# Mutating a minibinder against a Stenotrophomonas GNAT family protein

The target is a GNAT family protein from Stenotrophomonas, possibly a single domain of it.

Target sequence: MQRSQLQYDNDRLLLGTFDADGILLDQLNVRLDCAHARSAELHWLHTVGCAQQRQLQATLRALCPFLFEQVGLRRVYSMLAPDASAQIVDTLHSIGFKQEGVLRDHHLDEAGWQDRQLYALTAPAWLQRQSAEN

Starting design, an 88-residue minibinder: MNSKILPLIGVETGTIIEIRILPDESEKKIKVNIYLNGKLIKGEIVAKNLDELEEKLLEAYEKIKDEIKITEEGFKKVIEQIKEMIKQ

Folding the sequences together gives this model.
């Protein structure tokens, strides 16, 4: 019987996704918070080809079962720039993410200090949504 | 020392490939196992350095490529990630 439990501390979980043809699509850094929080930030390192809404949706649909069921996270979240496209926001909502707040002056870029929008999905919310879709 | 794990997930199939970098007490060898959906499919990949590791990972890929169904080009990117994880 294969050991199924992944070891986590305050490390990063470097993961990739691939399509049915075997093409690597996304590479992510899932930054695990402390073990007692059972939460993580999704940080995209690389997206191969086109970062279309459909690819993002497919990636998130594959990630959530892994993260919530196998890794055992209670919540996952991401920080969006204020100019994130409506398509990205719509995709997050379609998976079940909700905006939890705005982090003012959270990121410095070429235009100065920028706000970030905090989007998150919890395990109970994801499970409830999976039941409604069946 | 903890294992370092690099999961690869098929978005349409839910297939999970896990590459586990195992701790080595002596720290003179690099040990890697490859799992498919929780089952060990290639074990005891042992290398003395990163160049040898890359060579052995490519050899392992050629023998299991029909099972893991990721392109050679994609796997080479995974090898680069493994090398970066070991350097840290």
């Amino acid at each position: 019987m294969q050991r199924s439990q992944l070891q986590y501390d305050n490390d990063r979980l470097l993961l990739g996704t691939f399509d049915a043809d075997g093409i690597l699509l996304d590479q992510l850094n899932v930054r695990l918070d402390c073990a007692h929080a059972r939460s993580a930030e999704l940080h995209w390192l690389h997206t191969v080809g086109c970062a279309q809404q459909r690819q993002l949706q497919a990636t998130l649909r594959a990630l959530c079962p892994f993260l919530f069921e196998q890794v055992g996270l209670r919540r996952v979240y991401s920080m969006l720039a204020p100019d994130a496209s409506a398509q990205i926001v719509d995709t997050l909502h379609s998976i079940g993410f909700k905006q939890e707040g705005v982090l003012r002056d959270h990121h410095l870029d070429e235009a100065g200090w920028q706000d970030r929008q905090l989007y998150a999905l919890t395990a109970p919310a994801w499970l409830q949504r999976q039941s409604a879709e069946n | 020392m903890n294992s370092k794990i690099l999961p690869l997930i098929g978005v349409e199939t839910g297939t999970i490939i896990e590459i586990r970098i195992l701790p080595d007490e002596s720290e003179k060898k690099i040990k890697v196992n490859i799992y498919l959906n929780g089952k060990l499919i290639k074990g005891e990949i042992v290398a003395k350095n990163l160049d040898e590791l890359e060579e052995k990972l490519l050899e392992a890929y050629e023998k299991i490529k029909d099972e893991i169904k990721i392109t050679e080009e994609g796997f080479k990117k995974v090898i680069e990630q493994i090398k970066e994880m070991i350097k840290q």

All structures and binding effects here are computed, not measured.

The binder's first strand pairs with a target strand, with Pro7, Ile9 and Val11 making backbone hydrogen bonds to target Gly16 and Phe18. Its second strand touches target Phe18 and Phe66, loop residue Thr71 bonds to target Gly22, and its second helix lies across target Leu14, Leu24 and Gln27. Each variant is compared with the parent sequence, the best design up to that point.

## Leucine in place of Ile9

Introducing leucine in place of Ile9 is predicted to leave binding intact. Leucine keeps the backbone bonds and the packing against target helix residues Leu63 and Phe66, and adds target Leu15 and Ala62. This greasy site seems to accept either isomer. The parent sequence is unchanged.

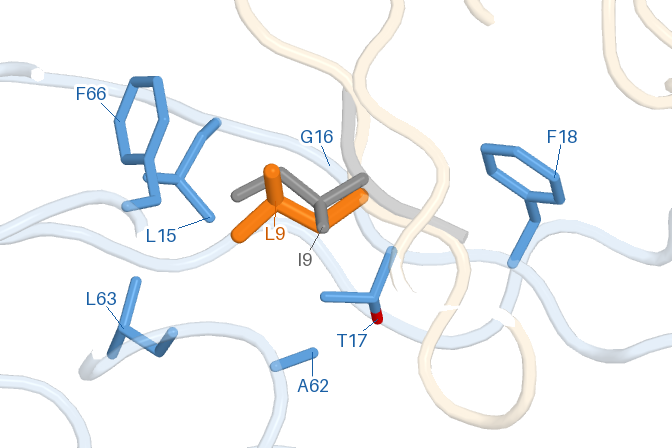
Leucine (orange) in place of Ile9 (gray), with target residues including Leu15, Ala62, Leu63 and Phe66 in blue. Throughout, dashed lines are the polar contacts of just the one model drawn; the text goes by what most predictions agree on, which may be fewer bonds.

## Leucine in place of Ile9, methionine in place of Gln81

This double change helps predicted binding. On the second helix, Gln81 hydrogen-bonds to target Gln27, whereas methionine packs against both that residue and target Leu14. Binder Thr71 also gains a hydrogen bond to the backbone of target Gly22. Since Leu9 alone is neutral, the flexible, nonpolar methionine is the likelier source of the gain, though it is not tested alone. Both mutations enter the parent sequence.

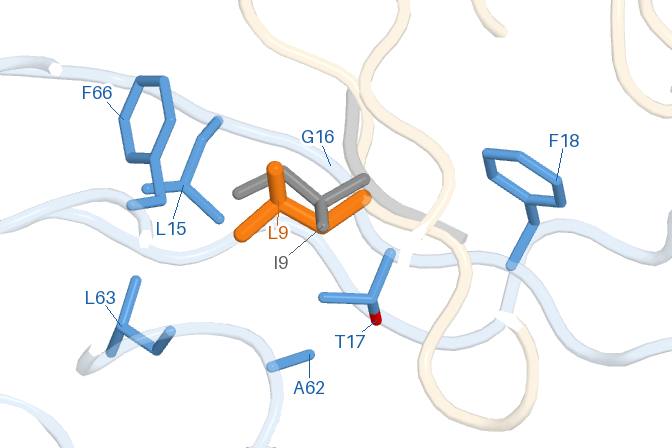
Leucine in place of Ile9, beside target Leu15, Leu63 and Phe66.

## Aspartate in place of Glu12, phenylalanine in place of Met81

The modelled interface for this pair is far worse than the parent's. Loop residue Glu12 packs against target Ala20 and bonds to its backbone; the shorter aspartate only grazes target Asp19. Phe81 trades target Leu14 and Gln27 for Phe18 and Leu24, and binder Leu6 also loses target Leu14. Either shortened reach or a rigid ring could be responsible, and neither mutation is kept.

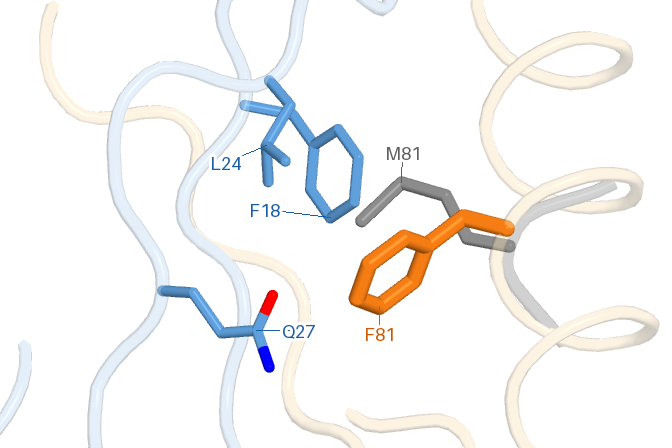
Phenylalanine in place of Met81 near target Phe18, Leu24 and Gln27, with the old binder laid onto the new pose.

## Lysine in place of Ile17, alanine in place of Gly74

This variant's predicted grip loosens sharply, and no reliable binding mode emerges. In the parent, Ile17 on the second strand rests on target Phe18, and Gly74 on the second helix brushes target Leu24. Lysine may bring charge to a nonpolar contact, or alanine may crowd a close approach. Both are dropped.

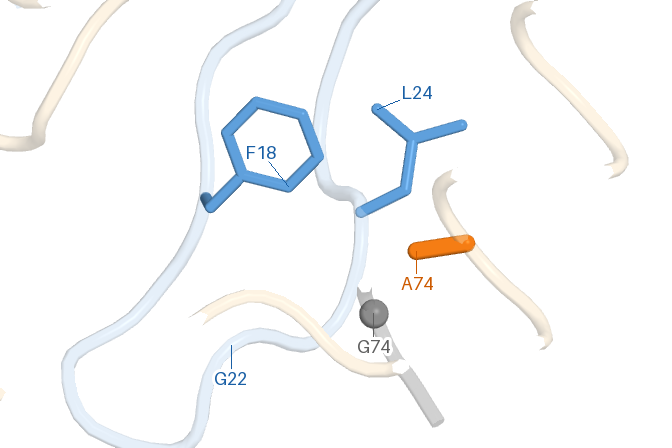
Alanine in place of Gly74, near target Phe18, Gly22 and Leu24.

## Proline in place of Thr13

With proline in place of Thr13, the design is likely a much poorer binder, and its placement becomes uncertain. Thr13 has no consistent target contact in this parent, so contacts do not explain the loss. Proline may distort the loop joining the first two strands. Threonine stays.

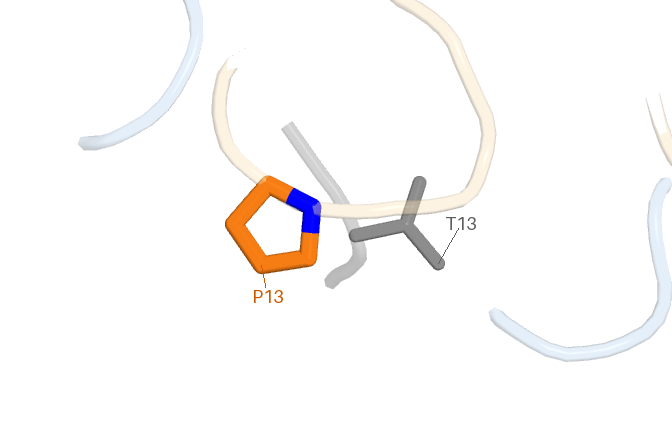
Proline in place of Thr13, with no target residue close enough to draw.

## Valine in place of Lys77

Introducing valine in place of Lys77 is expected to raise binding. Both side chains pack from the second helix onto target Leu24, but a compact, uncharged one plausibly suits leucine better. Binder Thr71 gains contact with target Ile23, while binder Ile5 leaves target Leu6 and binder Glu12 loses its bond to target Ala20. Val77 joins the parent sequence.

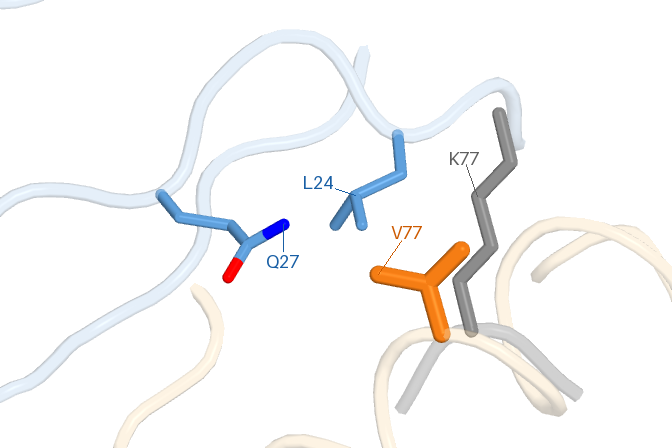
Valine in place of Lys77, beside target Leu24 and Gln27.

## Isoleucine in place of Gly10, valine in place of Glu12

These changes badly hurt predicted binding. In the parent, Gly10 on the first strand skims target Phe18 and Ala62, and Glu12 skims target Ala20 and Ala58. Both replacements pack on target Phe18, but the binder shifts, pulling its Leu6 and Pro7 off target Leu15. The added bulk seems to displace existing packing, and the pair is discarded.

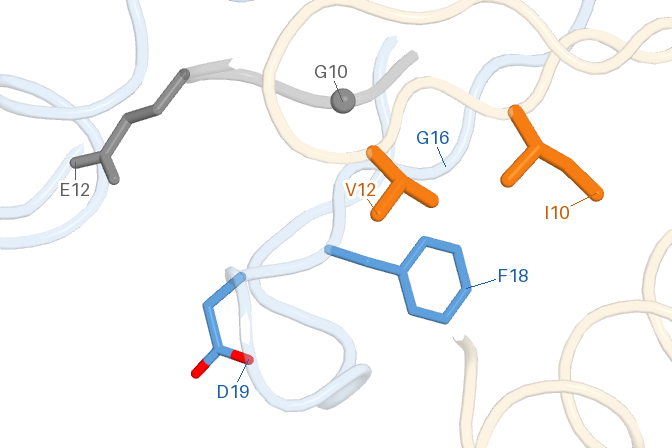
Isoleucine in place of Gly10 and valine in place of Glu12 near target Gly16, Phe18 and Asp19, with the old binder laid onto the new pose.

## Isoleucine in place of Gly10, asparagine in place of Thr15

The computed interface here is worse than the parent's. Ile10 again meets target Phe18, but Asn15 on the second strand loses threonine's contact with that ring, and binder Ile17 loses its own. This variant cannot apportion the loss between the mutations, and neither is kept.

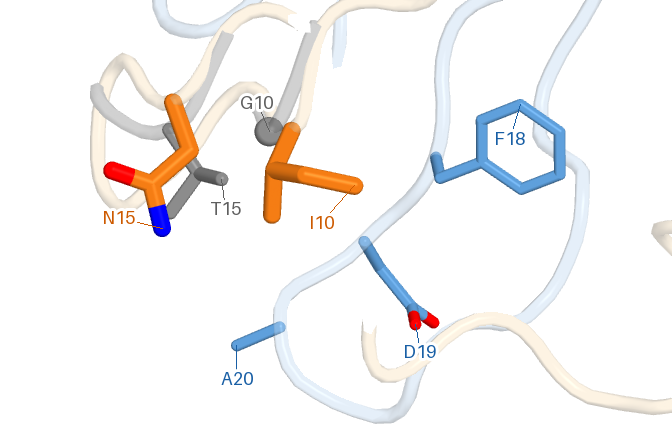
Isoleucine in place of Gly10 and asparagine in place of Thr15, near target Phe18, Asp19 and Ala20.

## Isoleucine in place of Gly10

With this mutation alone, the predicted grip loosens. Ile10 and binder Val78 gain target Phe18, but binder Thr15 loses it, and binder Leu8 and Thr13 part from target Gly16 and Ala20. Glycine probably leaves room for the ring to settle among the neighboring side chains, and it stays.

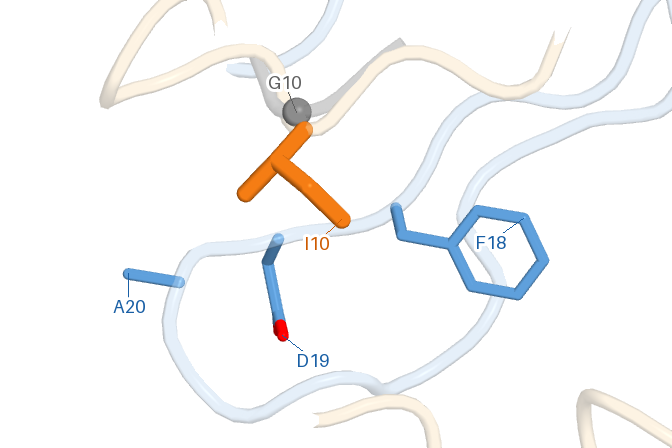
Isoleucine in place of Gly10, beside target Phe18, Asp19 and Ala20.

## Asparagine in place of Leu9, alanine in place of Gly10

This pair likely makes a far poorer binder, with no dependable pose. Asparagine would put a polar amide where leucine meets target Leu63 and Phe66, and alanine would add a methyl near target Phe18. Either could upset the strand pairing, so both are set aside.

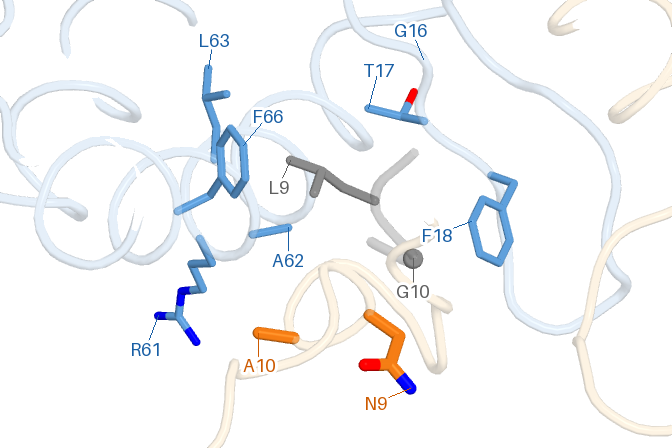
Asparagine in place of Leu9 and alanine in place of Gly10, laid onto the earlier pose near target Phe18, Leu63 and Phe66.

## Valine in place of Glu12

Introducing valine in place of Glu12 is predicted to lower binding greatly, leaving the pose unresolved. Glutamate's faint contacts with target Ala20 and Ala58 do not explain this; perhaps the loop takes poorly to a branched, nonpolar residue. The mutation could account for much of the earlier loss alongside Ile10. Glu12 stays.

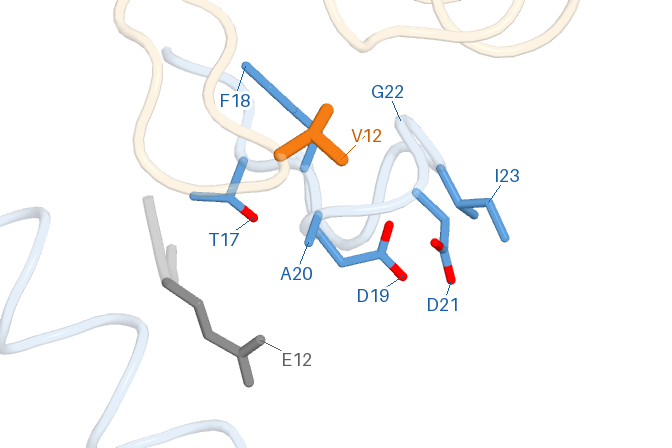
Valine in place of Glu12, laid onto the earlier pose near target Phe18, Asp19 and Ala20.

## Glutamate in place of Lys87

This change is neutral for predicted binding. Neither side chain, near the end of the second helix, holds a contact with the target, which probably explains why reversing the charge matters little. The parent keeps lysine.

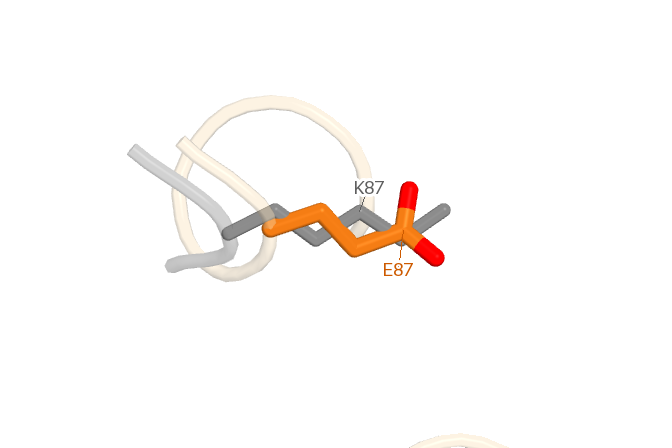
Glutamate in place of Lys87, with no target residue close enough to draw.

## Asparagine in place of Thr15

The modelled interface with Asn15 alone is worse than the parent's. The contact with target Phe18 disappears, and binder Thr13 and Thr71 lose target Ala20 and Ile23. Threonine's methyl group and preference for strands probably serve the ring better than an amide does. Thr15 is retained.

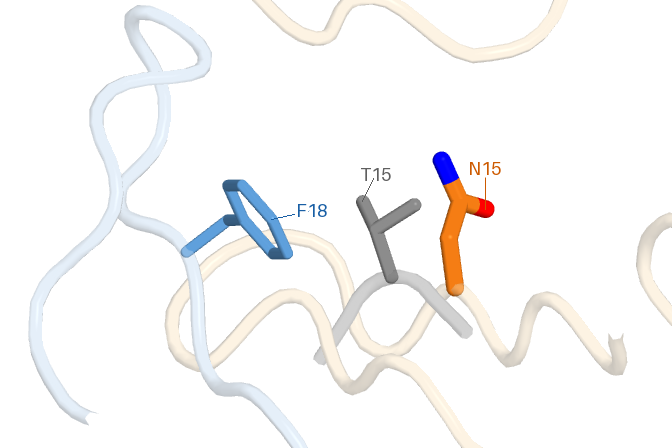
Asparagine in place of Thr15, beside target Phe18.

## Alanine in place of Leu9

The predicted grip of this variant loosens drastically, and the binder has no trustworthy placement. Alanine can still form backbone bonds but is presumably too short to reach target Leu63 and Phe66. Together with the isoleucine and asparagine results, this suggests a need for nonpolar bulk. Leu9 stays.

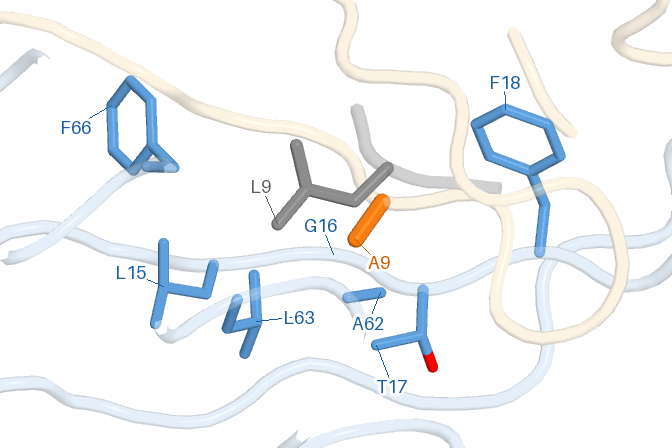
Alanine in place of Leu9, facing target Leu15, Leu63 and Phe66.

## Asparagine in place of Ile70

With asparagine in place of Ile70, the design is likely a much weaker binder, lacking any convincing pose. Ile70 packs on target Phe18 from the loop where binder Thr71 bonds to target Gly22. A polar replacement may both uncover the ring and unsettle that loop. Isoleucine remains.

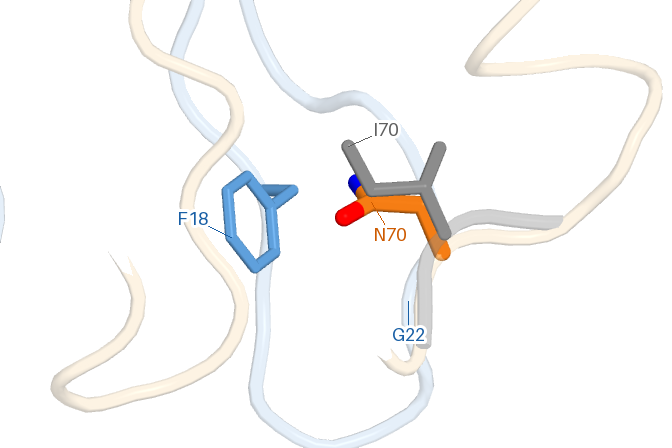
Asparagine in place of Ile70, laid onto the earlier pose near target Phe18 and Gly22.

## Methionine in place of Leu6, leucine in place of Ile17

Introducing these two mutations is expected to lower binding. On the first strand, Met6 keeps target Leu14 but loses Leu15, while Leu17 gives up isoleucine's contact with target Phe18. Both remain nonpolar, so shape seems to matter, though their effects are not separated. Neither is carried forward.

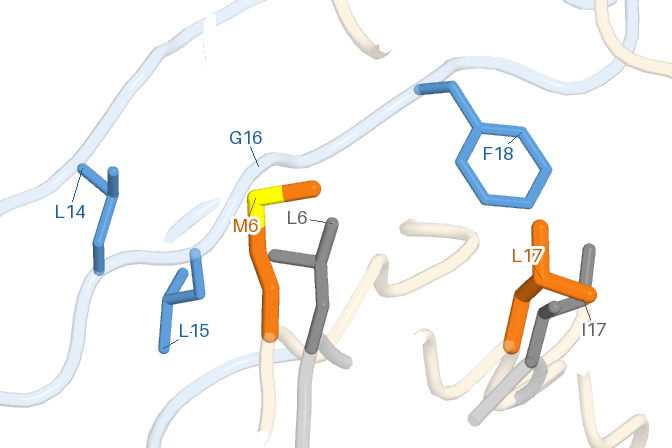
Methionine in place of Leu6 and leucine in place of Ile17, near target Leu14, Leu15 and Phe18.

## Methionine in place of Val11, alanine in place of Lys69

This double change severely hurts predicted binding, and no clear pose is found. Val11 nestles among target Thr17, Leu25, Ala58 and Thr59, while loop residue Lys69 only grazes target Asp21 and Gly22. Methionine may overfill valine's niche, but losing lysine's charge near aspartate could also contribute. Both are dropped.

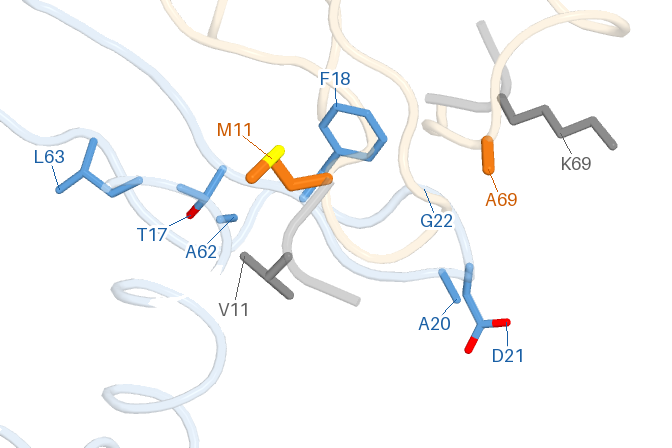
Methionine in place of Val11 and alanine in place of Lys69, laid onto the earlier pose near target Thr17, Phe18, Asp21 and Gly22.

## The final design

The best design carries leucine in place of Ile9, valine in place of Lys77 and methionine in place of Gln81. It is predicted to bind far better than the start, through a confidently modelled interface.

Final sequence: MNSKILPLLGVETGTIIEIRILPDESEKKIKVNIYLNGKLIKGEIVAKNLDELEEKLLEAYEKIKDEIKITEEGFKVVIEMIKEMIKQ

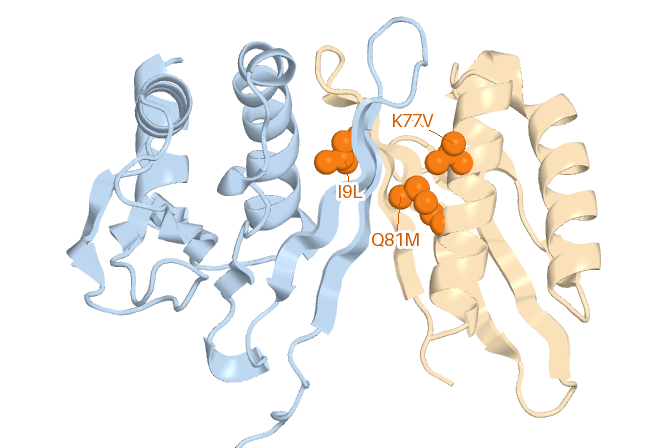
The final complex, with the target pale blue, the binder pale orange and the side chains that differ from the start as orange spheres.

## What this target wants

The predictions favor a binder strand paired with target Gly16 and Phe18 through the backbone of binder residues 7, 9 and 11. Position 9 needs a sizable aliphatic residue, leucine or isoleucine, against target Leu63 and Phe66. The best design also has Leu6 on target Leu14 and Leu15, and compact Val11 between the target's strands and helix.

Target Phe18 is best surrounded by binder Leu8, Thr15, Ile17 and Ile70, with Gly10 leaving room and Thr71 anchored to target Gly22. On the second helix, the models prefer nonpolar side chains: Val77 on target Leu24 and, less certainly, Met81 on target Leu14 and Gln27.

The predictions argue against alanine at binder position 9, isoleucine at 10, asparagine at 15 or 70, and valine at 12 or proline at 13, even though those last two loop positions make little contact.